# Tuning a minibinder against a bacterial TIR domain

An arginine sits on a loop of the target, a bacterial TIR domain-containing protein, offering a positive charge beside a patch of hydrophobic side chains. The binder facing it is a helical protein of 66 residues.

Target sequence: MRFLLARSLWVSVSGDVFISHANEDKAAVVSPLADHLKAAGLEVWLDAFELRIGDSLRRKIDSGFAGSRFGVVVLSNSFFRKGWPQYELDGLITRYVSGEQNLLPIWHNITKDEVMAQSPSLADKIARNTAQYTIEEIAKEIADVVRPPTFDD

Starting binder: RERLPPEEARELRRLLRRVRGHVPREYRDLYRYAERSLRRGDLNPFVALYGYRVFRRIAEELERRR

Modelled complex:
Amino acid sequence: MRFLLARSLWVSVSGDVFISHANEDKAAVVSPLADHLKAAGLEVWLDAFELRIGDSLRRKIDSGFAGSRFGVVVLSNSFFRKGWPQYELDGLITRYVSGEQNLLPIWHNITKDEVMAQSPSLADKIARNTAQYTIEEIAKEIADVVRPPTFDD
Amino acid sequence: RERLPPEEARELRRLLRRVRGHVPREYRDLYRYAERSLRRGDLNPFVALYGYRVFRRIAEELERRR
């Protein structure tokens, strides 16, 4: 509470990061990512943020930010196969662009052309691709955003 | 380890200079990390993205307080 503690300002609420993802990406990406983030000391929420056909993407993301400071979205072919209407994808882009919700995109098992086919606006956004970076490397970059290092460790 | 594009690095560097000495406590660790990473040329893109947004807002607030 004090330091952990804290800063009752914003730590008292809930998690540091939620990970919105398609269930097909859980074993290969999301669970290892969460493990690394938890090992870095972050509170990570993933089970409630598994996306299924028929879900409201907006509602899941808003629920995540009600309890977490940052939101990770794993963009993959499995993610887009849930069949999001364009207004759901547009809403995701608006949250990313406005910066009022701290959304961190990861690409997995998907090419830029494939993302472009679903949403040209998403294809232009900065993200990390699991084809180029290990899950551990991506986890460290996320952890550095959430809790920036202070000294030489 | 990948470098931030030159234009974005230059913009963030400029913002960090404008807000130096005026960063609220909760963002000081982010500020120092971003500044050090820019000097080393190894700033991760999530820090760059989040940092740019945070420090731009701080700079805008500083201008409004005139």

All structures and outcomes here are computed, and none has been checked by experiment. Each trial mutates the parent, the best design so far, which is replaced only by a variant predicted to bind more tightly.

## Trial 1

Binder Arg53, on helix 3, rests against target Gly99. What does R53Q do?

Prediction: The variant binds more tightly and becomes the parent. Gln53 still meets Gly99, while binder Arg1 picks up target Tyr133. A shorter, neutral side chain may suit this spot, though the local contacts do not show why.

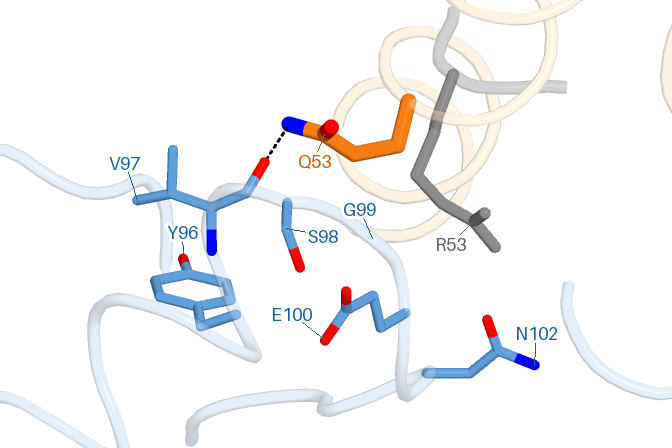
R53Q near target Val97, Ser98 and Gly99, with the old side chain gray, the new one orange and target residues blue. Dashes in these pictures mark polar contacts in a single prediction; only those that persist from model to model count as bonds in the text.

## Trial 2

On binder helix 3, Phe46 lies among target Leu104, Pro105, Arg128, Glu141, Ile142 and Val145, and Leu49 touches target Tyr96. Binder Arg3 has no lasting contact. What follows from R3P, F46Y and L49M?

Prediction: Binding tightens, and all three mutations are kept. Tyr46 gives up Val145 but hydrogen-bonds to the backbone of Pro105 and Arg128. Met49 adds Pro105, and Pro3 makes no lasting contact. The new hydroxyl plausibly anchors the ring, but its share cannot be separated.

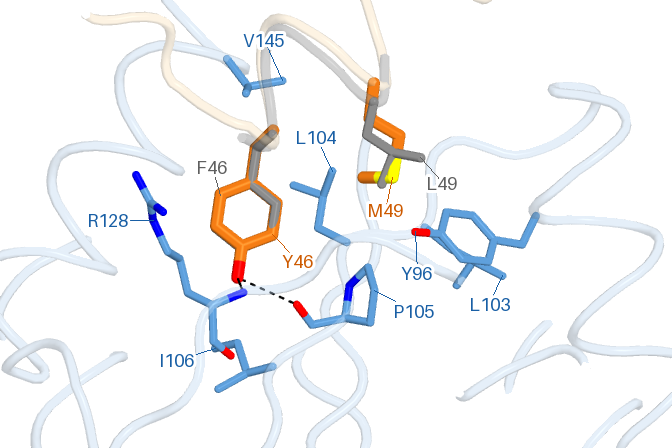
F46Y and L49M beside target Tyr96, Leu104, Pro105 and Arg128.

## Trial 3

Binder Tyr46 now both packs in that pocket and bonds to its backbone. How does Y46L fare?

Prediction: It binds much more weakly. The pose shifts, and Leu46 retains only Leu104 and Glu141. Leucine is hydrophobic but probably too short to fill the pocket, and it has no hydroxyl.

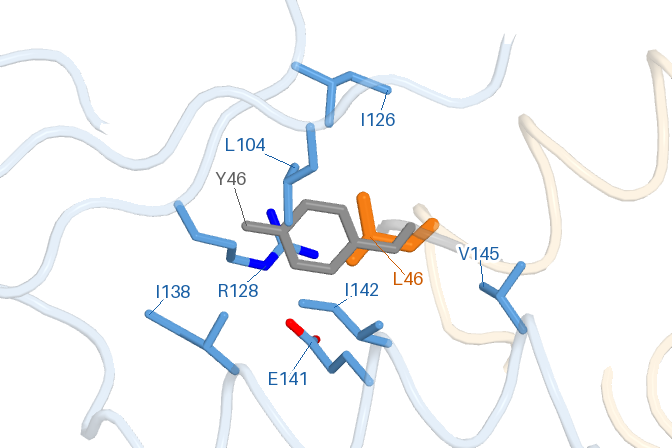
Y46L among target Leu104, Arg128, Glu141 and Ile142.

## Trial 4

On binder helix 2, Tyr27 has no lasting contact and Asp29 grazes target Pro148, Pro149 and Thr150. Binder Arg57 touches target Leu4 and hydrogen-bonds to the Ser98 backbone. What comes of Y27E, D29Y and R57S?

Prediction: Far weaker binding results, with no reliable pose to inspect. A bulky ring at 29 could crowd the target's proline-rich loop, but any of the mutations might be responsible.

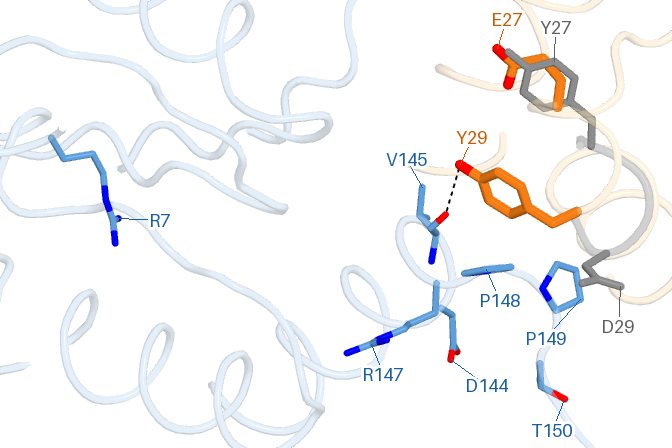
D29Y and Y27E near target Arg7, Pro148, Pro149 and Thr150.

## Trial 5

Binder Arg32 brushes target Phe151, Arg57 meets target Leu4 and Ser98, and Glu61 has no steady partner. What about R32I, R57H and E61S?

Prediction: Binding is about the same, so the parent stays. Ile32 settles against Phe151, while His57 and Ser61 make no lasting contact. Either the gain offsets the loss, or neither matters much.

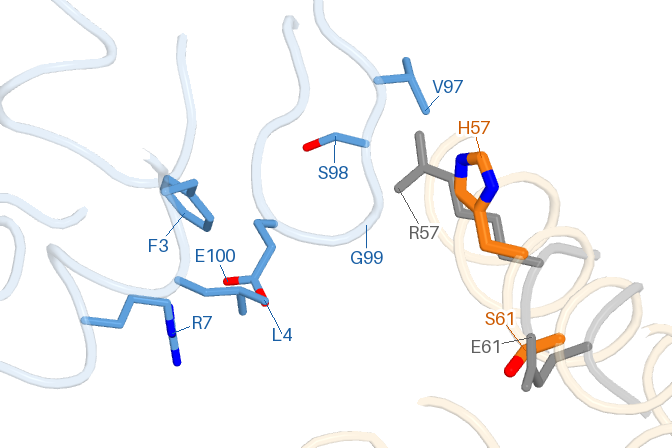
R57H and E61S near target Leu4, Val97 and Ser98.

## Trial 6

Binder Glu8, on helix 1, only skims target Ile126. What is the effect of E8D?

Prediction: There is no appreciable change. Asp8 skims Ile126 too, suggesting that the acid's length matters little at this edge. A new salt bridge from binder Arg57 to target Glu100 brings no net benefit.

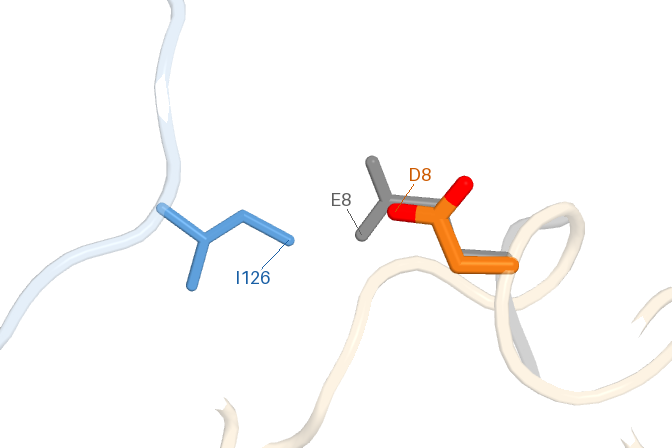
E8D beside target Ile126.

## Trial 7

Binder Tyr27 has no steady partner on the target. What does Y27D do?

Prediction: The variant binds about as tightly as its parent. Asp27 also makes no lasting contact. Since an acid is tolerated here, Y27E seems an unlikely cause of the loss in trial 4.

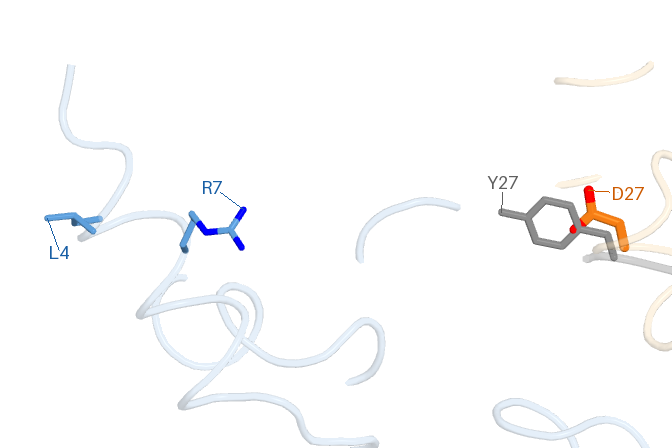
Y27D with target Leu4 and Arg7.

## Trial 8

Binder Leu43, in the loop before helix 3, grazes target Arg128. Binder Pro45 contacts target Ile126 and Arg128, and Val47 rests on target Val145. How do L43P, P45I and V47A fare?

Prediction: The design binds much more tightly and becomes the parent. The Pro43 backbone hydrogen-bonds to Arg128, Ile45 adds Ala127, and Ala47 only brushes Val145. Binder Asp42 now forms a salt bridge with Arg128 and a hydrogen bond with target Tyr133. Proline may hold the loop in a suitable shape, although credit belongs to the set.

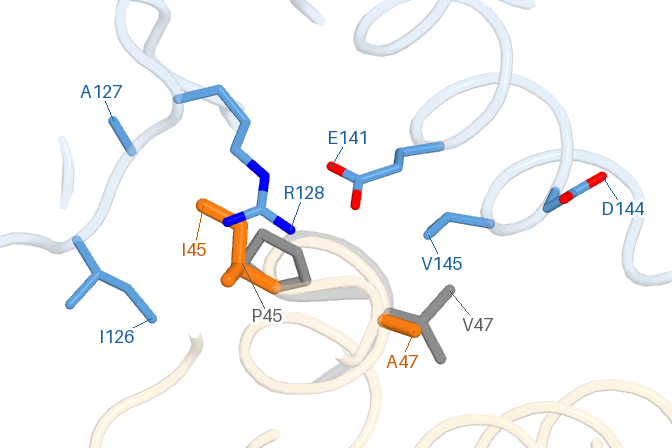
P45I and V47A near target Ile126, Ala127, Arg128 and Val145.

## Trial 9

Binder Arg32 and Arg36 lie against target Phe151, and Ile45 covers target Ile126, Ala127 and Arg128. What follows from R32L, R36V and I45E?

Prediction: Binding weakens sharply, and no dependable pose emerges. Glu45 may put a charge where nonpolar packing is needed, and Val36 may fall short of Phe151. Neither idea is tested alone.

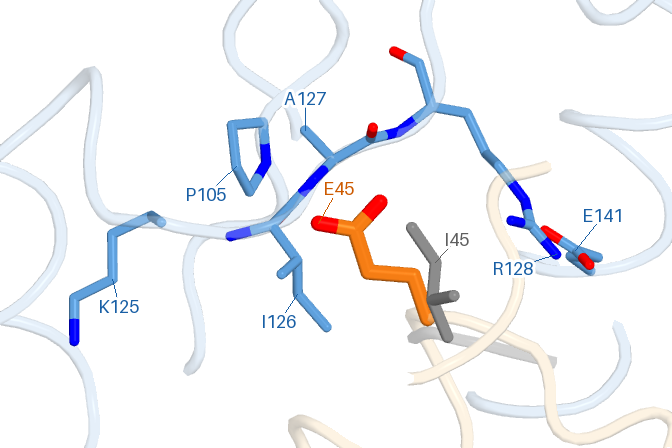
I45E, overlaid on the parent's pose, near target Ile126, Ala127 and Arg128.

## Trial 10

Binder Tyr33, on helix 2, hydrogen-bonds to target Asp144 and packs against it, Pro149 and Phe151. What does Y33R do?

Prediction: It binds far more weakly. Arg33 still touches Asp144 but loses the hydrogen bond, Pro149 and Phe151. An opposite charge apparently cannot replace a flat ring fitted against these residues.

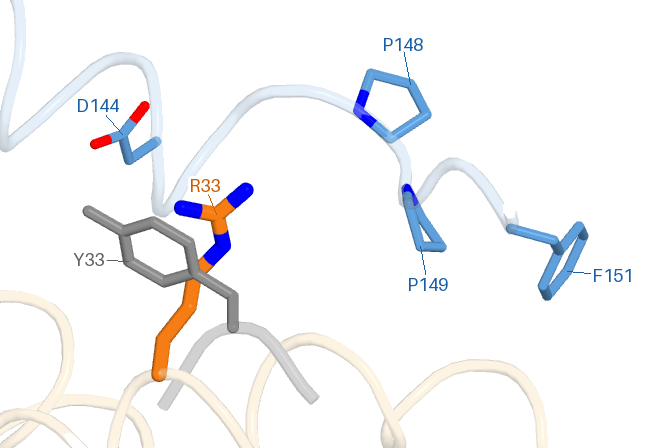
Y33R beside target Asp144, Pro149 and Phe151.

## Trial 11

Binder Arg1 touches target Tyr133, hydrogen-bonds to the Gln132 backbone and forms a salt bridge with Glu137. How does R1K compare?

Prediction: Binding is much weaker, although the charge is preserved. The pose shifts, Lys1 keeps only Tyr133, and binder Asp42 loses its bonds to Arg128 and Tyr133. Arginine's branched tip can probably serve several partners at once in a way lysine's cannot.

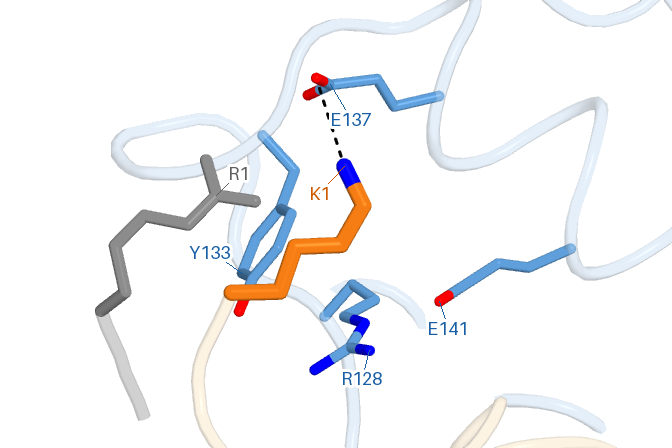
R1K near target Arg128, Tyr133 and Glu137, with the parent overlaid on the new pose.

## Trial 12

Binder Ala47 makes only glancing contact with target Val145. What comes of A47N?

Prediction: The variant binds much more weakly and has no trustworthy pose. Both valine and alanine have been accommodated here, so a polar amide beside Val145 is a likelier problem than size alone.

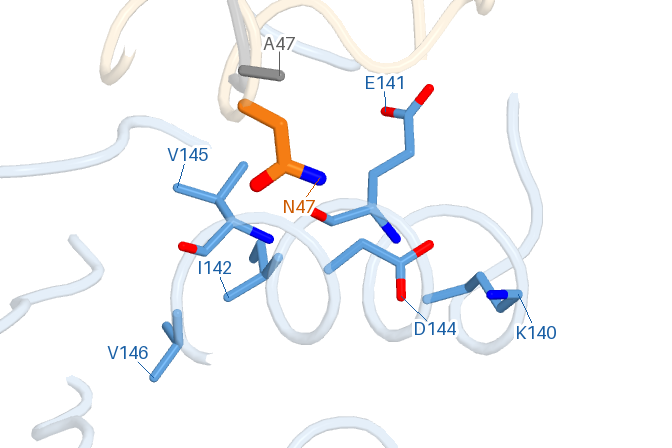
A47N, overlaid on the parent's pose, near target Glu141, Asp144 and Val145.

## Trial 13

Binder Asp29 rests on target Pro148, Tyr33 meets target Asp144, Pro149 and Phe151, and Tyr50 lies against target Phe70, Asn102 and Val145. What about D29T, Y33I and Y50F?

Prediction: Together they weaken binding greatly. Thr29 and Phe50 keep their contacts, but Ile33 only packs against Asp144. Losing the ring at 33 is the likely cause, as in trial 10, though the others may contribute.

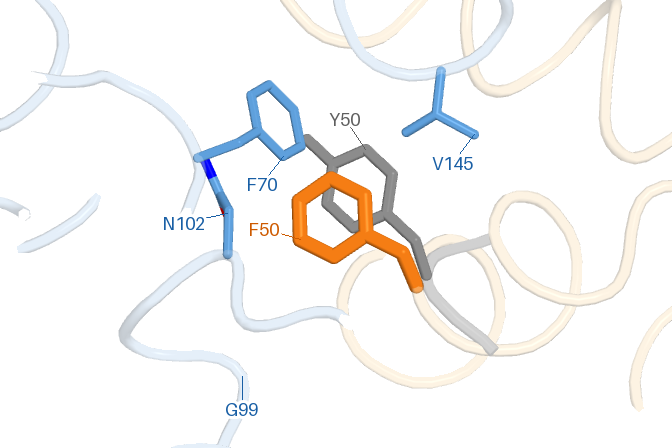
Y50F beside target Phe70, Asn102 and Val145.

## Trial 14

Binder Asp29 sits against Pro148 in the target's proline-rich loop. What does D29Q do alone?

Prediction: Much weaker binding follows. Gln29 merely grazes Pro148 and Thr150, and the distant binder Asp42 loses Arg128 and Tyr133. Every variant lacking Asp29 fares poorly, hinting that this short acid helps seat the binder, though its contacts do not explain how.

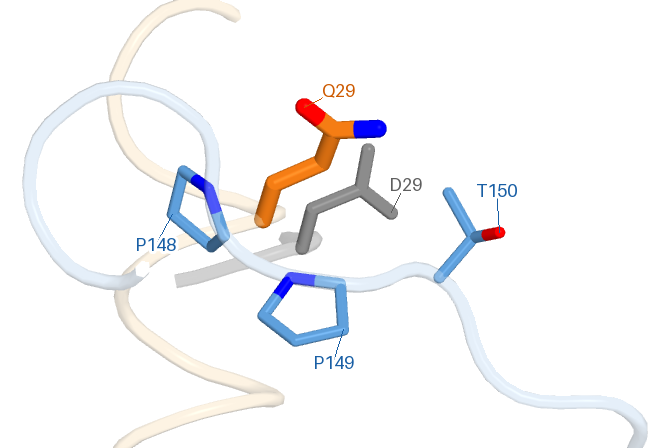
D29Q near target Pro148, Pro149 and Thr150.

## Trial 15

Binder Leu30 also contacts target Pro148. How does L30M fare?

Prediction: It binds more weakly. Met30 still touches Pro148, so no lost contact at this position explains the result. Branched leucine may fit more snugly than flexible methionine.

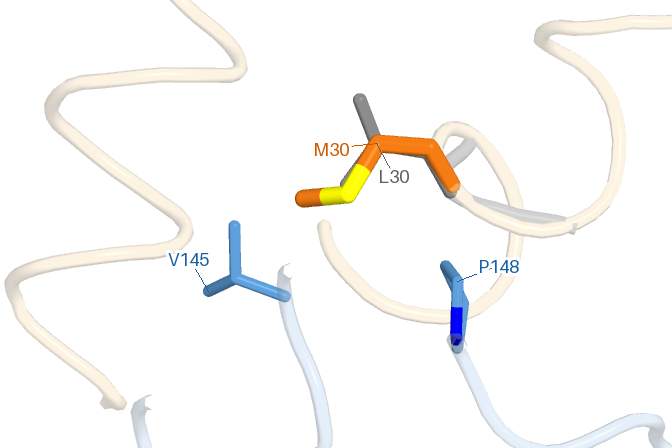
L30M beside target Val145 and Pro148.

## Trial 16

Binder Arg36 lies on target Phe151, the Pro43 backbone bonds to target Arg128, and Gln53 now touches target Val97. What follows from R36Y, P43A and Q53P?

Prediction: Binding becomes far weaker. Tyr36 keeps Phe151, but Ala43 loses the hydrogen bond and Pro53 has no steady partner. A looser loop and a proline disrupting helix 3 are both plausible causes.

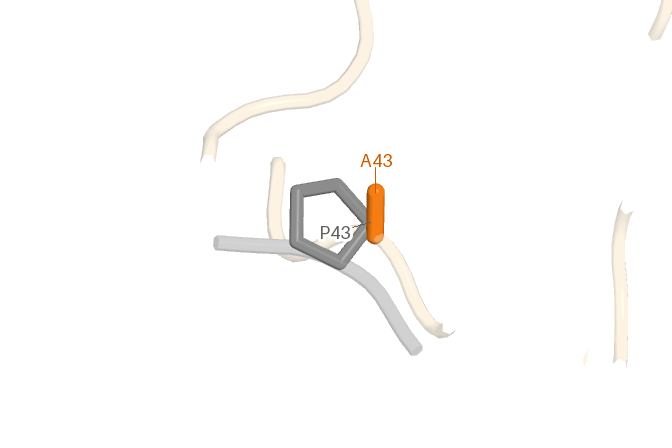
P43A, with no target residue near enough to be drawn.

## Trial 17

The backbone of binder Glu2 hydrogen-bonds to target Arg128. What is the effect of E2Q?

Prediction: Binding is essentially unchanged, and the parent stays. Gln2 keeps that bond and adds a backbone bond to target Tyr133. Because the main chain makes these contacts, the side chain's charge probably matters little.

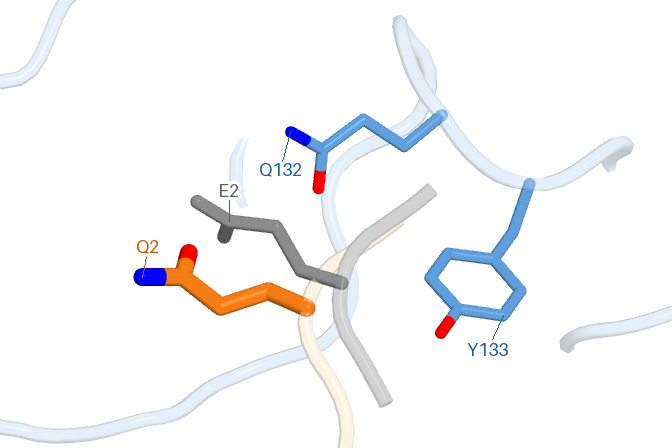
E2Q near target Gln132 and Tyr133.

## What the target wants

The best design comes from trial 8 and carries R3P, L43P, P45I, F46Y, V47A, L49M and R53Q. It is predicted to bind much more tightly than the starting binder, with a confidently modelled interface.

Final binder: REPLPPEEARELRRLLRRVRGHVPREYRDLYRYAERSLRRGDPNIYAAMYGYQVFRRIAEELERRR

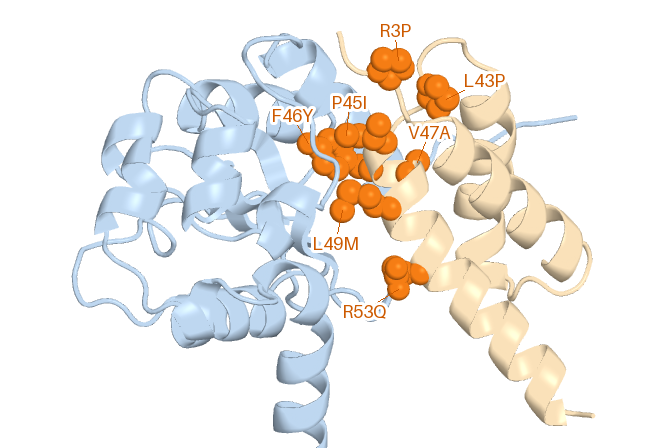
The final complex, with the target pale blue, the binder pale orange and side chains that differ from the start as orange spheres.

The predictions favor an interface anchored by binder tyrosines. Tyr46 fills the pocket at target Leu104, Pro105 and Ile142 while bonding to its backbone, and Tyr33 joins target Asp144 to Pro149 and Phe151. Binder Tyr50 covers target Phe70 and Val145, though it is never tested alone.

Around these anchors, the predictions favor binder Arg1 reaching target Glu137, and Asp29 and Leu30 against target Pro148. Binder Asp42, Pro43 and nonpolar Ile45 gather around target Arg128, with support only as a group. Binder position 47 appears to need a small nonpolar side chain, whereas 2, 8 and 27 tolerate the changes tried alone.

The predictions argue against removing the ring at 33 or 46, placing a polar amide at 47, or assuming that swaps as mild as R1K, D29Q and L30M are harmless.